User: The target is a CBS domain-containing protein from Bacteria.
Target: MKSRTVDSIMLPCPENLPLTPSVASGEKIVRAVELMIGHNLDRIAVIRDRRAIGMVRLEEAFKELGLEMPVPGNPE
Starting antibody Fv, heavy then light, each chain numbered straight through: VH: EVQLVESGGGLVQPDGSLRLSCAVSGYSITDEYSWNWIRQTPGKGLEWVASVNYDGRKFYNPSVKGRITISRDGSKNTFYLQMNSLRAEDTAVYYCAKNSVPEDYQLLDVWGQGTLVTVSS VL: DIQLTQSPSSLSASVGDRVTITCRASKSFSSILDTLPNWYQQKPGRAPKLLIYAADKLQSGVPSRFSGSGSGTHFTLTISSLQPEDFATYYCQQQFFGVSTFGQGTKVEIK
All structures and binding effects discussed here are computed, not measured, and may be wrong.
The first variant is Y54F in heavy CDR-H2. Heavy Y54 packs on the target's H39 and hydrogen-bonds to it. Does Y54F weaken or strengthen binding to the target?

Advisor: It is predicted to strengthen it, so F54 is carried forward. The bond to H39 goes, and F54 packs on the target's L41 instead. Light L33 also gains packing on the target's V33. A likely reason is that a ring without a hydroxyl suits a greasy leucine better.

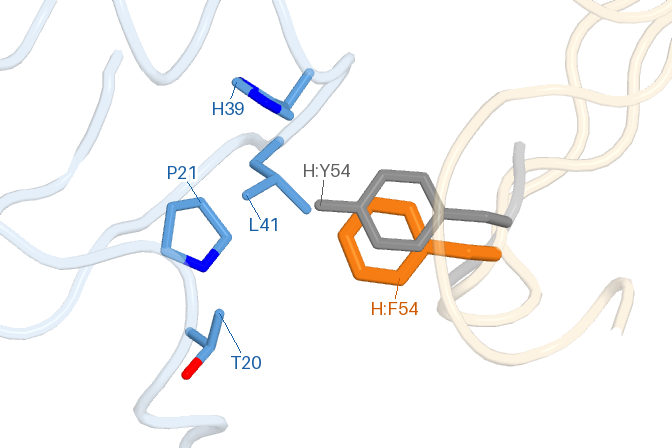
Close-up of heavy Y54F, with the old side chain in gray, the new one in orange and the target's T20, P21, H39 and L41 in blue. Dashes in these pictures mark polar contacts in a single prediction; the text follows the consensus of the predictions, so the two can differ.

User: Now E103D in heavy CDR-H3, where E103 has no lasting contact with the target. Is predicted binding lower or higher after it?

Advisor: Much lower, by prediction, so E103 stays. The model finds no reliable placement for this variant, which leaves no new contacts to read. Both side chains are acidic and E103 was touching nothing, so the contacts don't explain the drop.

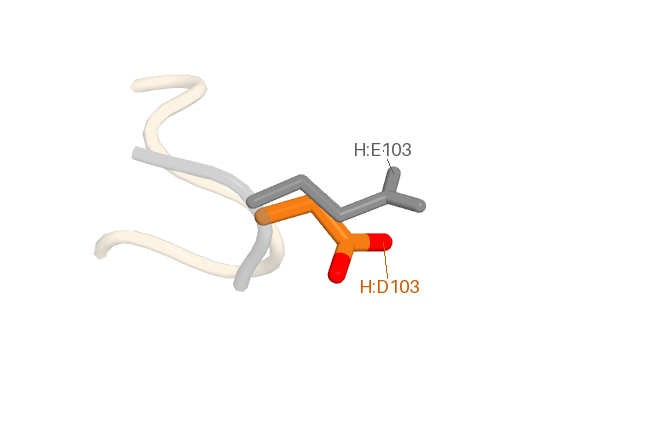
Close-up of heavy E103D, with no target residue close enough to be drawn.

User: Take two substitutions together: heavy F54K and light F96L. F54 packs on the target's L41, and F96, in CDR-L3, packs on I37, F62 and P70. How would the pair change the interaction?

Advisor: It is predicted to weaken it greatly, and neither is kept. The modelled complex has no dependable arrangement. K54 would put a charge where a ring met L41, and L96 gives up an aromatic ring, so either could plausibly hurt. The pair doesn't show which one does.

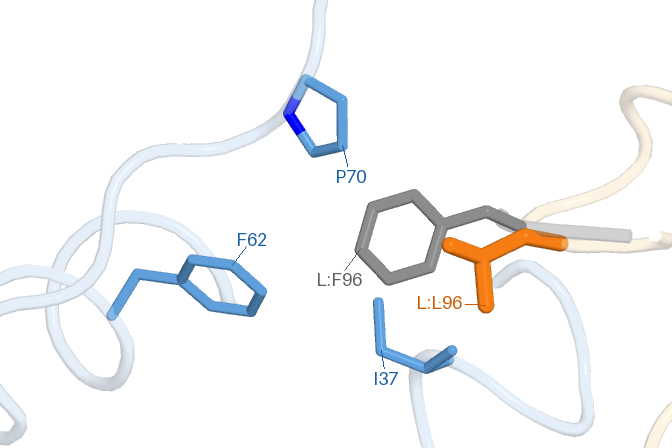
Close-up of light F96L, the variant laid onto the earlier design's pose, with the target's I37, F62 and P70.

User: Next, heavy F54S with heavy D104G. F54 still packs on the target's L41. D104, in CDR-H3, forms a salt bridge with the target's R31 but also sits near the like-charged E34. How does this variant look for binding?

Advisor: Poor: binding is predicted to deteriorate sharply, and the best design so far is unchanged. No trustworthy new contacts emerge. S54 is too small and polar to replace the ring's packing, which may contribute, but the effect of D104G can't be separated here.

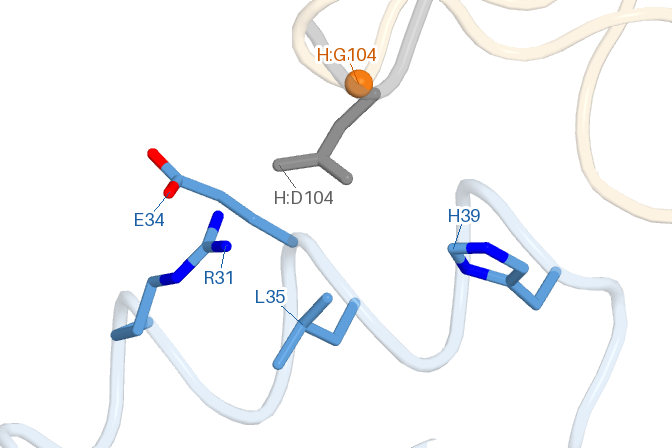
Close-up of heavy D104G, the variant laid onto the earlier design's pose, with the target's R31, E34, L35 and H39.

User: Four at once: heavy F54W, R57N and V101I, with light F96W. F54 packs on the target's L41, R57 packs on D42 and forms a salt bridge with it, V101 packs on G38, and F96 packs on I37, F62 and P70. Is this harmful or helpful to the complex?

Advisor: Harmful, and by a large margin, according to the predictions. All four are dropped. The binder no longer settles into a clear position on the target. The bulkier tryptophans may crowd the interface, but with four changes sharing the result, none can be singled out.

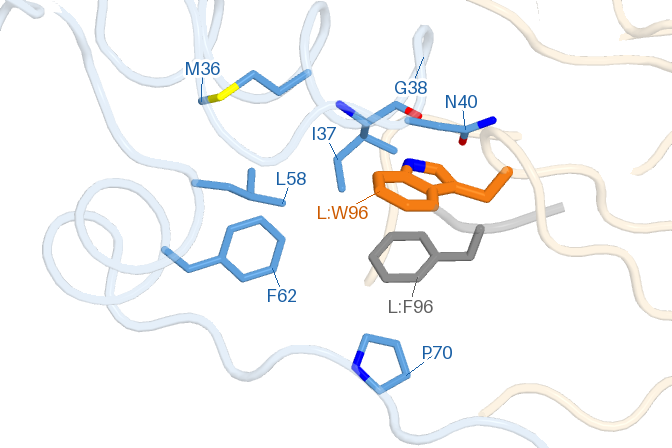
Close-up of light F96W, the variant laid onto the earlier design's pose, with the target's M36, I37, G38, N40, L58, F62 and P70.

User: What about heavy V101D with light L33I? V101 packs on the target's G38, while L33, in CDR-L1, packs on V33 and L67. Does the pair weaken or strengthen binding?

Advisor: It is predicted to weaken it severely, so both original residues stay. The model again offers no firm pose. V101D swaps a hydrophobic side chain for a charged one, a bigger chemical change than leucine to isoleucine, so it is the likelier culprit, though this variant can't prove it.

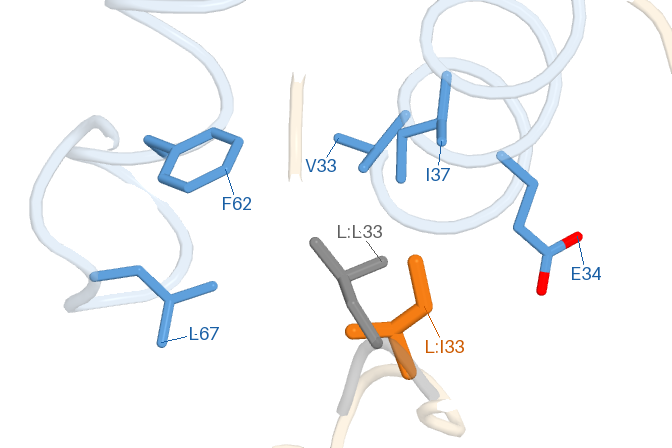
Close-up of light L33I, with the target's V33, E34, I37, F62 and L67.

User: Now heavy D104G returns, this time with light F97Y. D104 has its salt bridge with the target's R31 and its uneasy neighbor E34. F97, in CDR-L3, packs on I37, N40, L41 and L58. Is predicted binding lower or higher?

Advisor: Higher, by prediction, and both substitutions are carried forward. Y97 keeps all of F97's packing, adds V71 and hydrogen-bonds to the backbone of L41. G104 makes no lasting contact, so the R31 salt bridge is lost along with the closeness to E34. Heavy R57 also gives up its salt bridge with D42. The tyrosine's added hydroxyl may help, but the pair shares the credit.

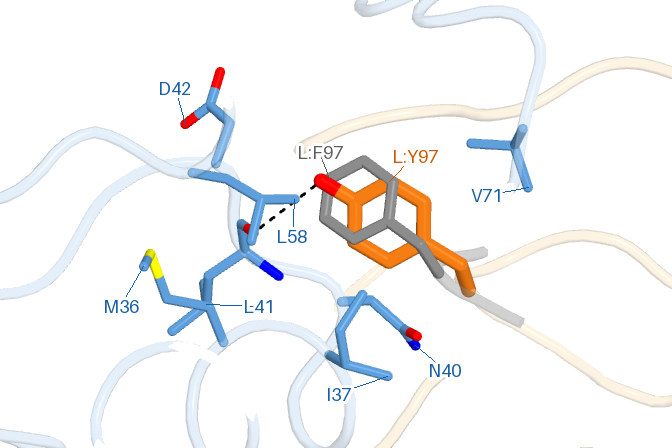
Close-up of light F97Y, with the target's M36, I37, N40, L41, D42, L58 and V71.

User: How would light Y97T change the interaction, given that Y97 now packs on the target's I37, N40, L41, L58 and V71 and bonds to L41's backbone?

Advisor: It is predicted to weaken it greatly, so Y97 stays. No credible pose remains. This is a single substitution, so the loss belongs to position 97: threonine has a hydroxyl but no ring, and is probably too small to fill the space.

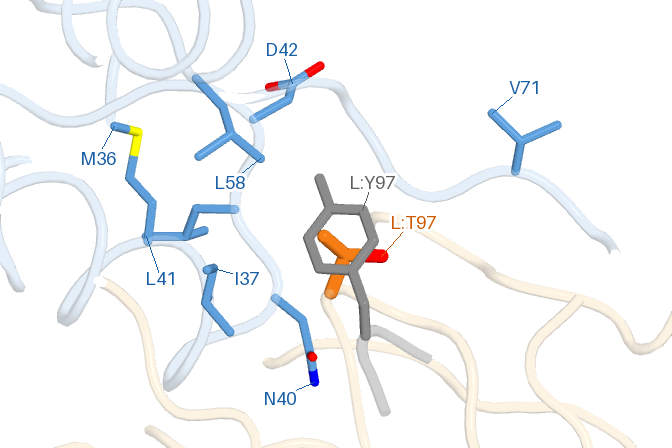
Close-up of light Y97T, with the target's M36, I37, N40, L41, D42, L58 and V71.

User: In heavy CDR-H2, D55 packs on the target's L41. How does D55E look for binding?

Advisor: Poor: binding is predicted to worsen, and D55 is retained. E55 still packs on L41 and also reaches P18, but heavy N53 loses its hydrogen bonds to N40 and to the backbone of H39. The longer side chain may disturb its neighbor more than the extra packing repays.

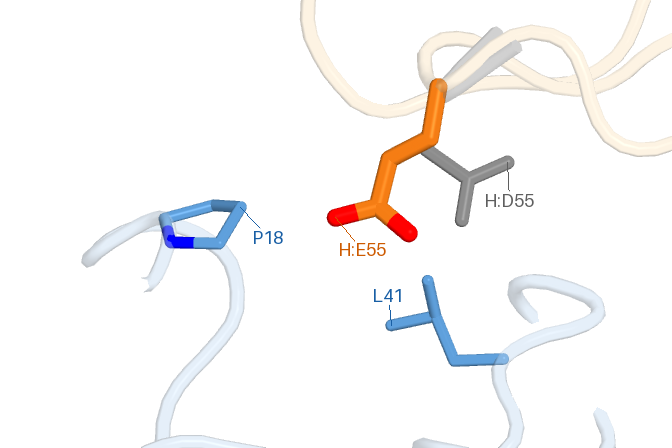
Close-up of heavy D55E, with the target's P18 and L41.

User: Another four, all heavy: F54Y, K58R, F59R and V101I. F54 packs on the target's H39 and L41, V101 packs on G38, and K58 and F59 only graze E76 and N40. Harmful or helpful?

Advisor: Very harmful, the predictions say, and none is adopted. The modelled interface loses its definition. F59R replaces an aromatic ring with a charge, which is a plausible problem, but the result belongs to the whole set.

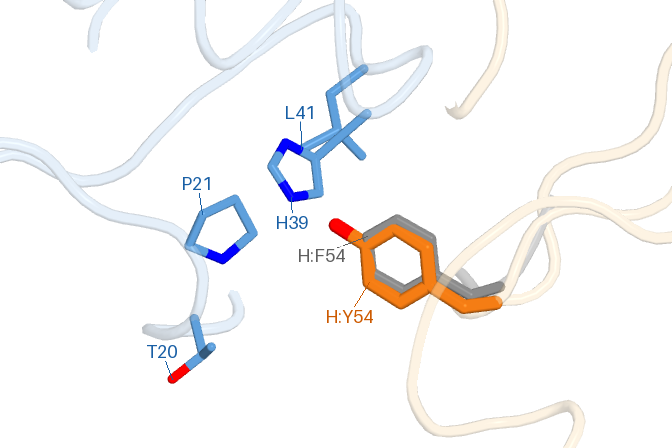
Close-up of heavy F54Y, the variant laid onto the earlier design's pose, with the target's T20, P21, H39 and L41.

User: Heavy E103D again, now joined by light Q95H in CDR-L3. Neither E103 nor Q95 holds a lasting contact. Does this variant weaken or strengthen binding?

Advisor: It is predicted to strengthen it, and both are carried forward. H95 packs on the target's G38 and hydrogen-bonds to N40, while D103 bonds to R31 through its own backbone. Heavy S34 also bonds to N40, though N53 loses its contacts there. H95's new contacts may be what helps. E103D alone did badly in an earlier design, so its effect seems to depend on its surroundings.

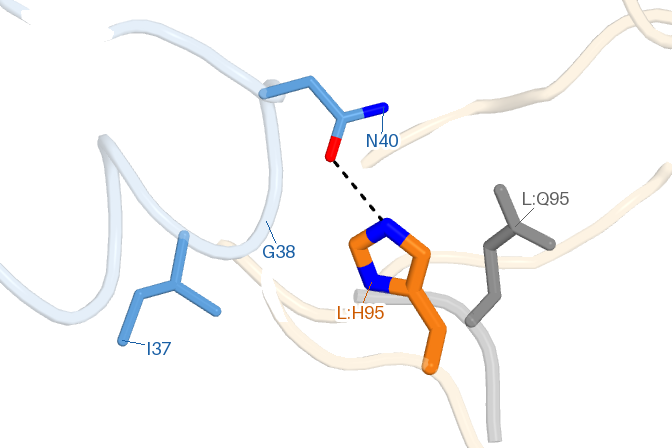
Close-up of light Q95H, the old binder laid onto the new pose, with the target's I37, G38 and N40.

User: Light L33I by itself, then. L33 packs on the target's V33 and L67. Is predicted binding lower or higher after it?

Advisor: Neither; it is predicted to stay essentially the same, and L33 is kept. I33 holds on to V33 but loses L67. The two side chains are similar in size and greasiness, which probably explains the small effect. It also adds to the suspicion about V101D in the earlier pair.

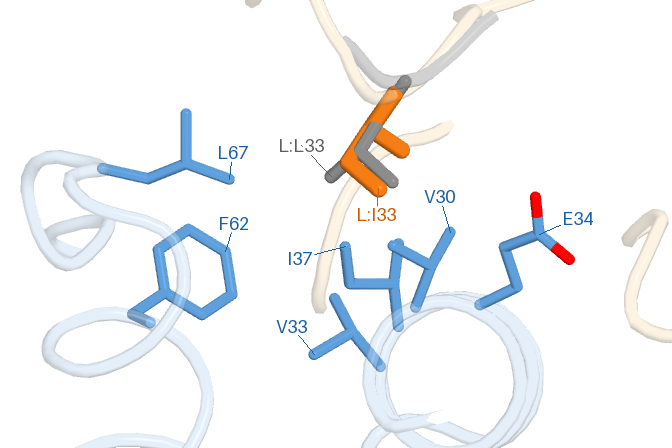
Close-up of light L33I, with the target's V30, V33, E34, I37, F62 and L67.

User: How would heavy F59T plus heavy D103Q change the interaction? F59 now packs on the target's N40 and G73, and D103's backbone bonds to R31.

Advisor: The pair is predicted to weaken it greatly, so both are rejected. There is no convincing pose from which to read contacts. Threonine lacks the ring that covers N40 and G73, a possible cause, but D103Q may matter as well.

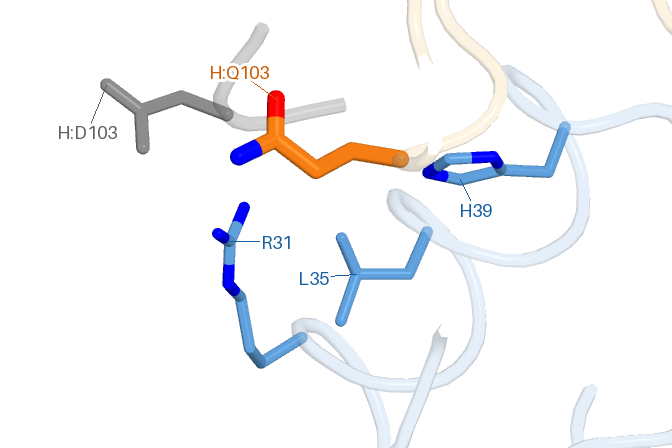
Close-up of heavy D103Q, the variant laid onto the earlier design's pose, with the target's R31, L35 and H39.

User: And heavy F59L with heavy N99Q? F59 packs on the target's N40 and G73, while N99, in CDR-H3, just brushes G38. How does that look?

Advisor: Poor: a large loss of binding is predicted, and the best design so far stands. L59 only skims P72 and G73, and Q99 still just brushes G38. Elsewhere, D103 loses its bond to R31 and light L33 its packing on V33 and L67. Leucine may cover this surface less well than a ring, though N99Q shares the blame.

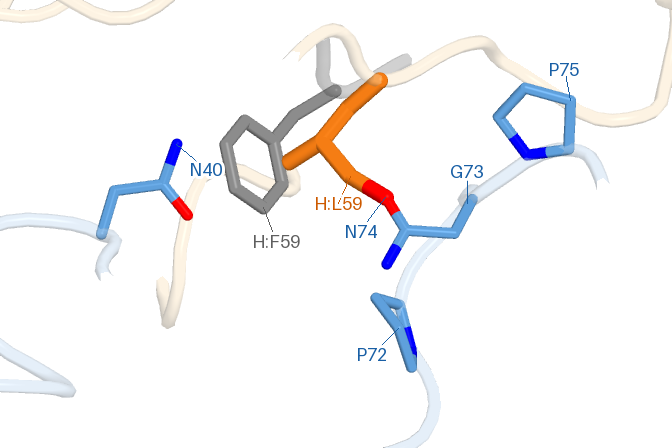
Close-up of heavy F59L, with the target's N40, P72, G73, N74 and P75.

User: Heavy G104 lies lightly against the target's E34, L35 and G38. Is G104S harmful or helpful to the complex?

Advisor: Very harmful, by prediction, so G104 remains. S104 touches slightly more of the target, now including R31 and H39, but only lightly. Meanwhile S34 loses its bond to N40, D103 its bond to R31, and light I32 its packing on L67. Even a small side chain may be crowding this spot.

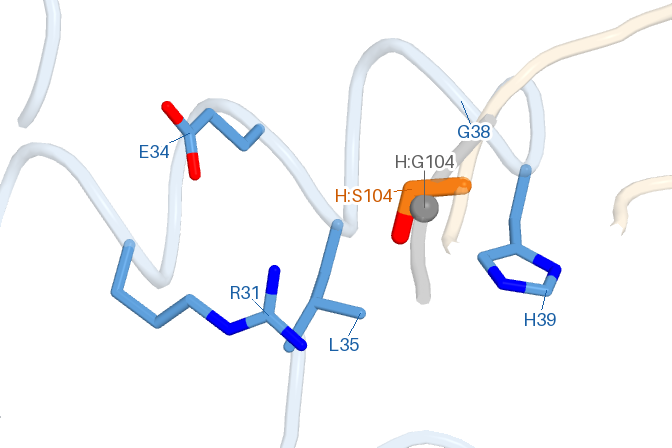
Close-up of heavy G104S, with the target's R31, E34, L35, G38 and H39.

User: Four together: heavy D55E, R57L and L107F, with light S100T. D55 grazes the target's L41. R57 packs on D42 and P75 and has regained its salt bridge with D42. L107 and S100 touch nothing. Does this weaken or strengthen binding?

Advisor: It is predicted to strengthen it, and all four are carried forward. E55 packs on P18 and forms a salt bridge with R43, though it sits near the like-charged D42. L57 still packs on D42, and F54 gains P21. F107 and T100 make no lasting contact. The new R43 bridge may offset the lost D42 one, but the credit is shared. D55E alone was unfavorable earlier.

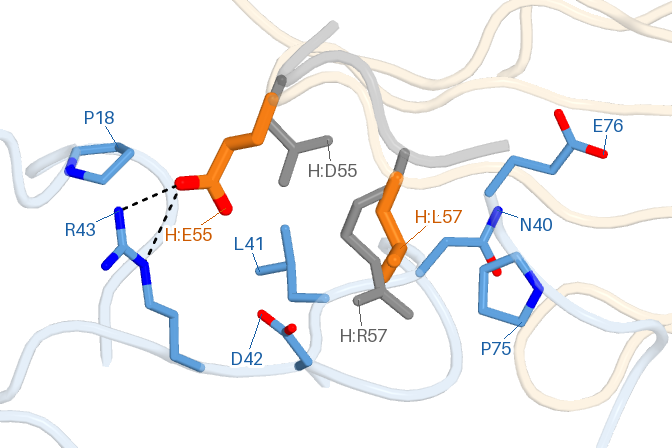
Close-up of heavy R57L and D55E, with the target's P18, N40, L41, D42, R43, P75 and E76.

User: Heavy Y60, also in CDR-H2, only skims the target's G73 and N74. Is predicted binding lower or higher after Y60D?

Advisor: Higher, by prediction, and D60 is carried forward. D60 makes no lasting contact, and light F96 and Y97 lose their packing on P70 and P72. Little was lost at position 60 itself, but the contacts don't explain why binding should improve.

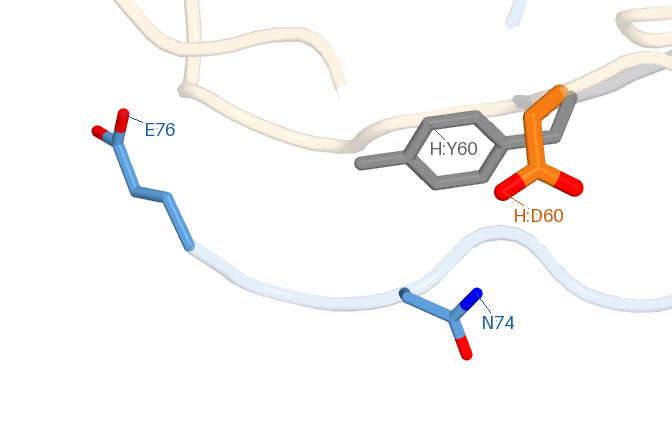
Close-up of heavy Y60D, with the target's N74 and E76.

User: Which design is best overall?

Advisor: The one that includes Y60D. It is predicted to bind far better than the start, with a confidently modelled interface. It carries heavy Y54F, D55E, R57L, Y60D, E103D, D104G and L107F, and light Q95H, F97Y and S100T.
Final heavy and light chains: VH: EVQLVESGGGLVQPDGSLRLSCAVSGYSITDEYSWNWIRQTPGKGLEWVASVNFEGLKFDNPSVKGRITISRDGSKNTFYLQMNSLRAEDTAVYYCAKNSVPDGYQFLDVWGQGTLVTVSS VL: DIQLTQSPSSLSASVGDRVTITCRASKSFSSILDTLPNWYQQKPGRAPKLLIYAADKLQSGVPSRFSGSGSGTHFTLTISSLQPEDFATYYCQQHFYGVTTFGQGTKVEIK

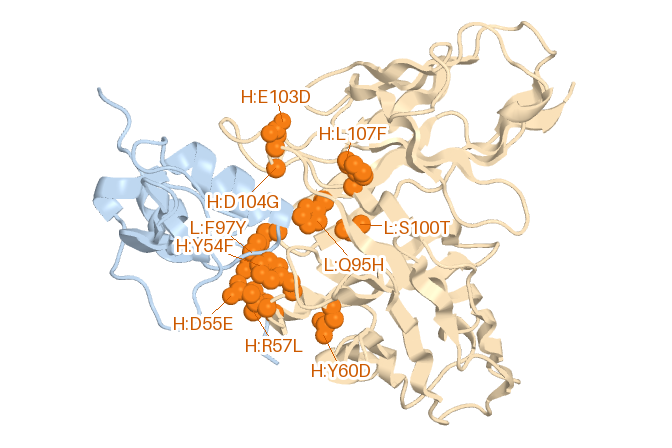
The whole final complex, with the target in pale blue, the binder in pale orange and the side chains that differ from the start as orange spheres.

User: So what does this target want from a binder?

Advisor: The predictions favor aromatic side chains against its greasy patches. Light Y97 covers I37, L41 and L58, and losing its ring to threonine is very costly. Light F96 packs on I37 and F62; leucine and tryptophan there appear only in failed combinations. Heavy F54 rests on P18, P21 and L41, and removing the original tyrosine's hydroxyl helps on its own. Heavy F59 covers N40 and G73, and every combination replacing it does badly.

Around these, light position 33 wants a greasy side chain, leucine or isoleucine. Heavy V101 fits beside G38 and H39; aspartate and isoleucine there occur only in failed combinations. Light H95 offers both packing and a hydrogen bond, to G38 and N40, though it arrived alongside E103D.

Charge depends on context. Heavy E55 can pair with R43, but it is favored only in the set containing L57, not alone in the earlier design. Heavy position 104 favors glycine over serine, and position 60 does not need an aromatic ring.

The things to avoid are shrinking the ring at light 97 and adding even a small side chain at heavy 104. Charges at heavy 54, 59 or 101 also look risky, although those were only tried alongside other changes.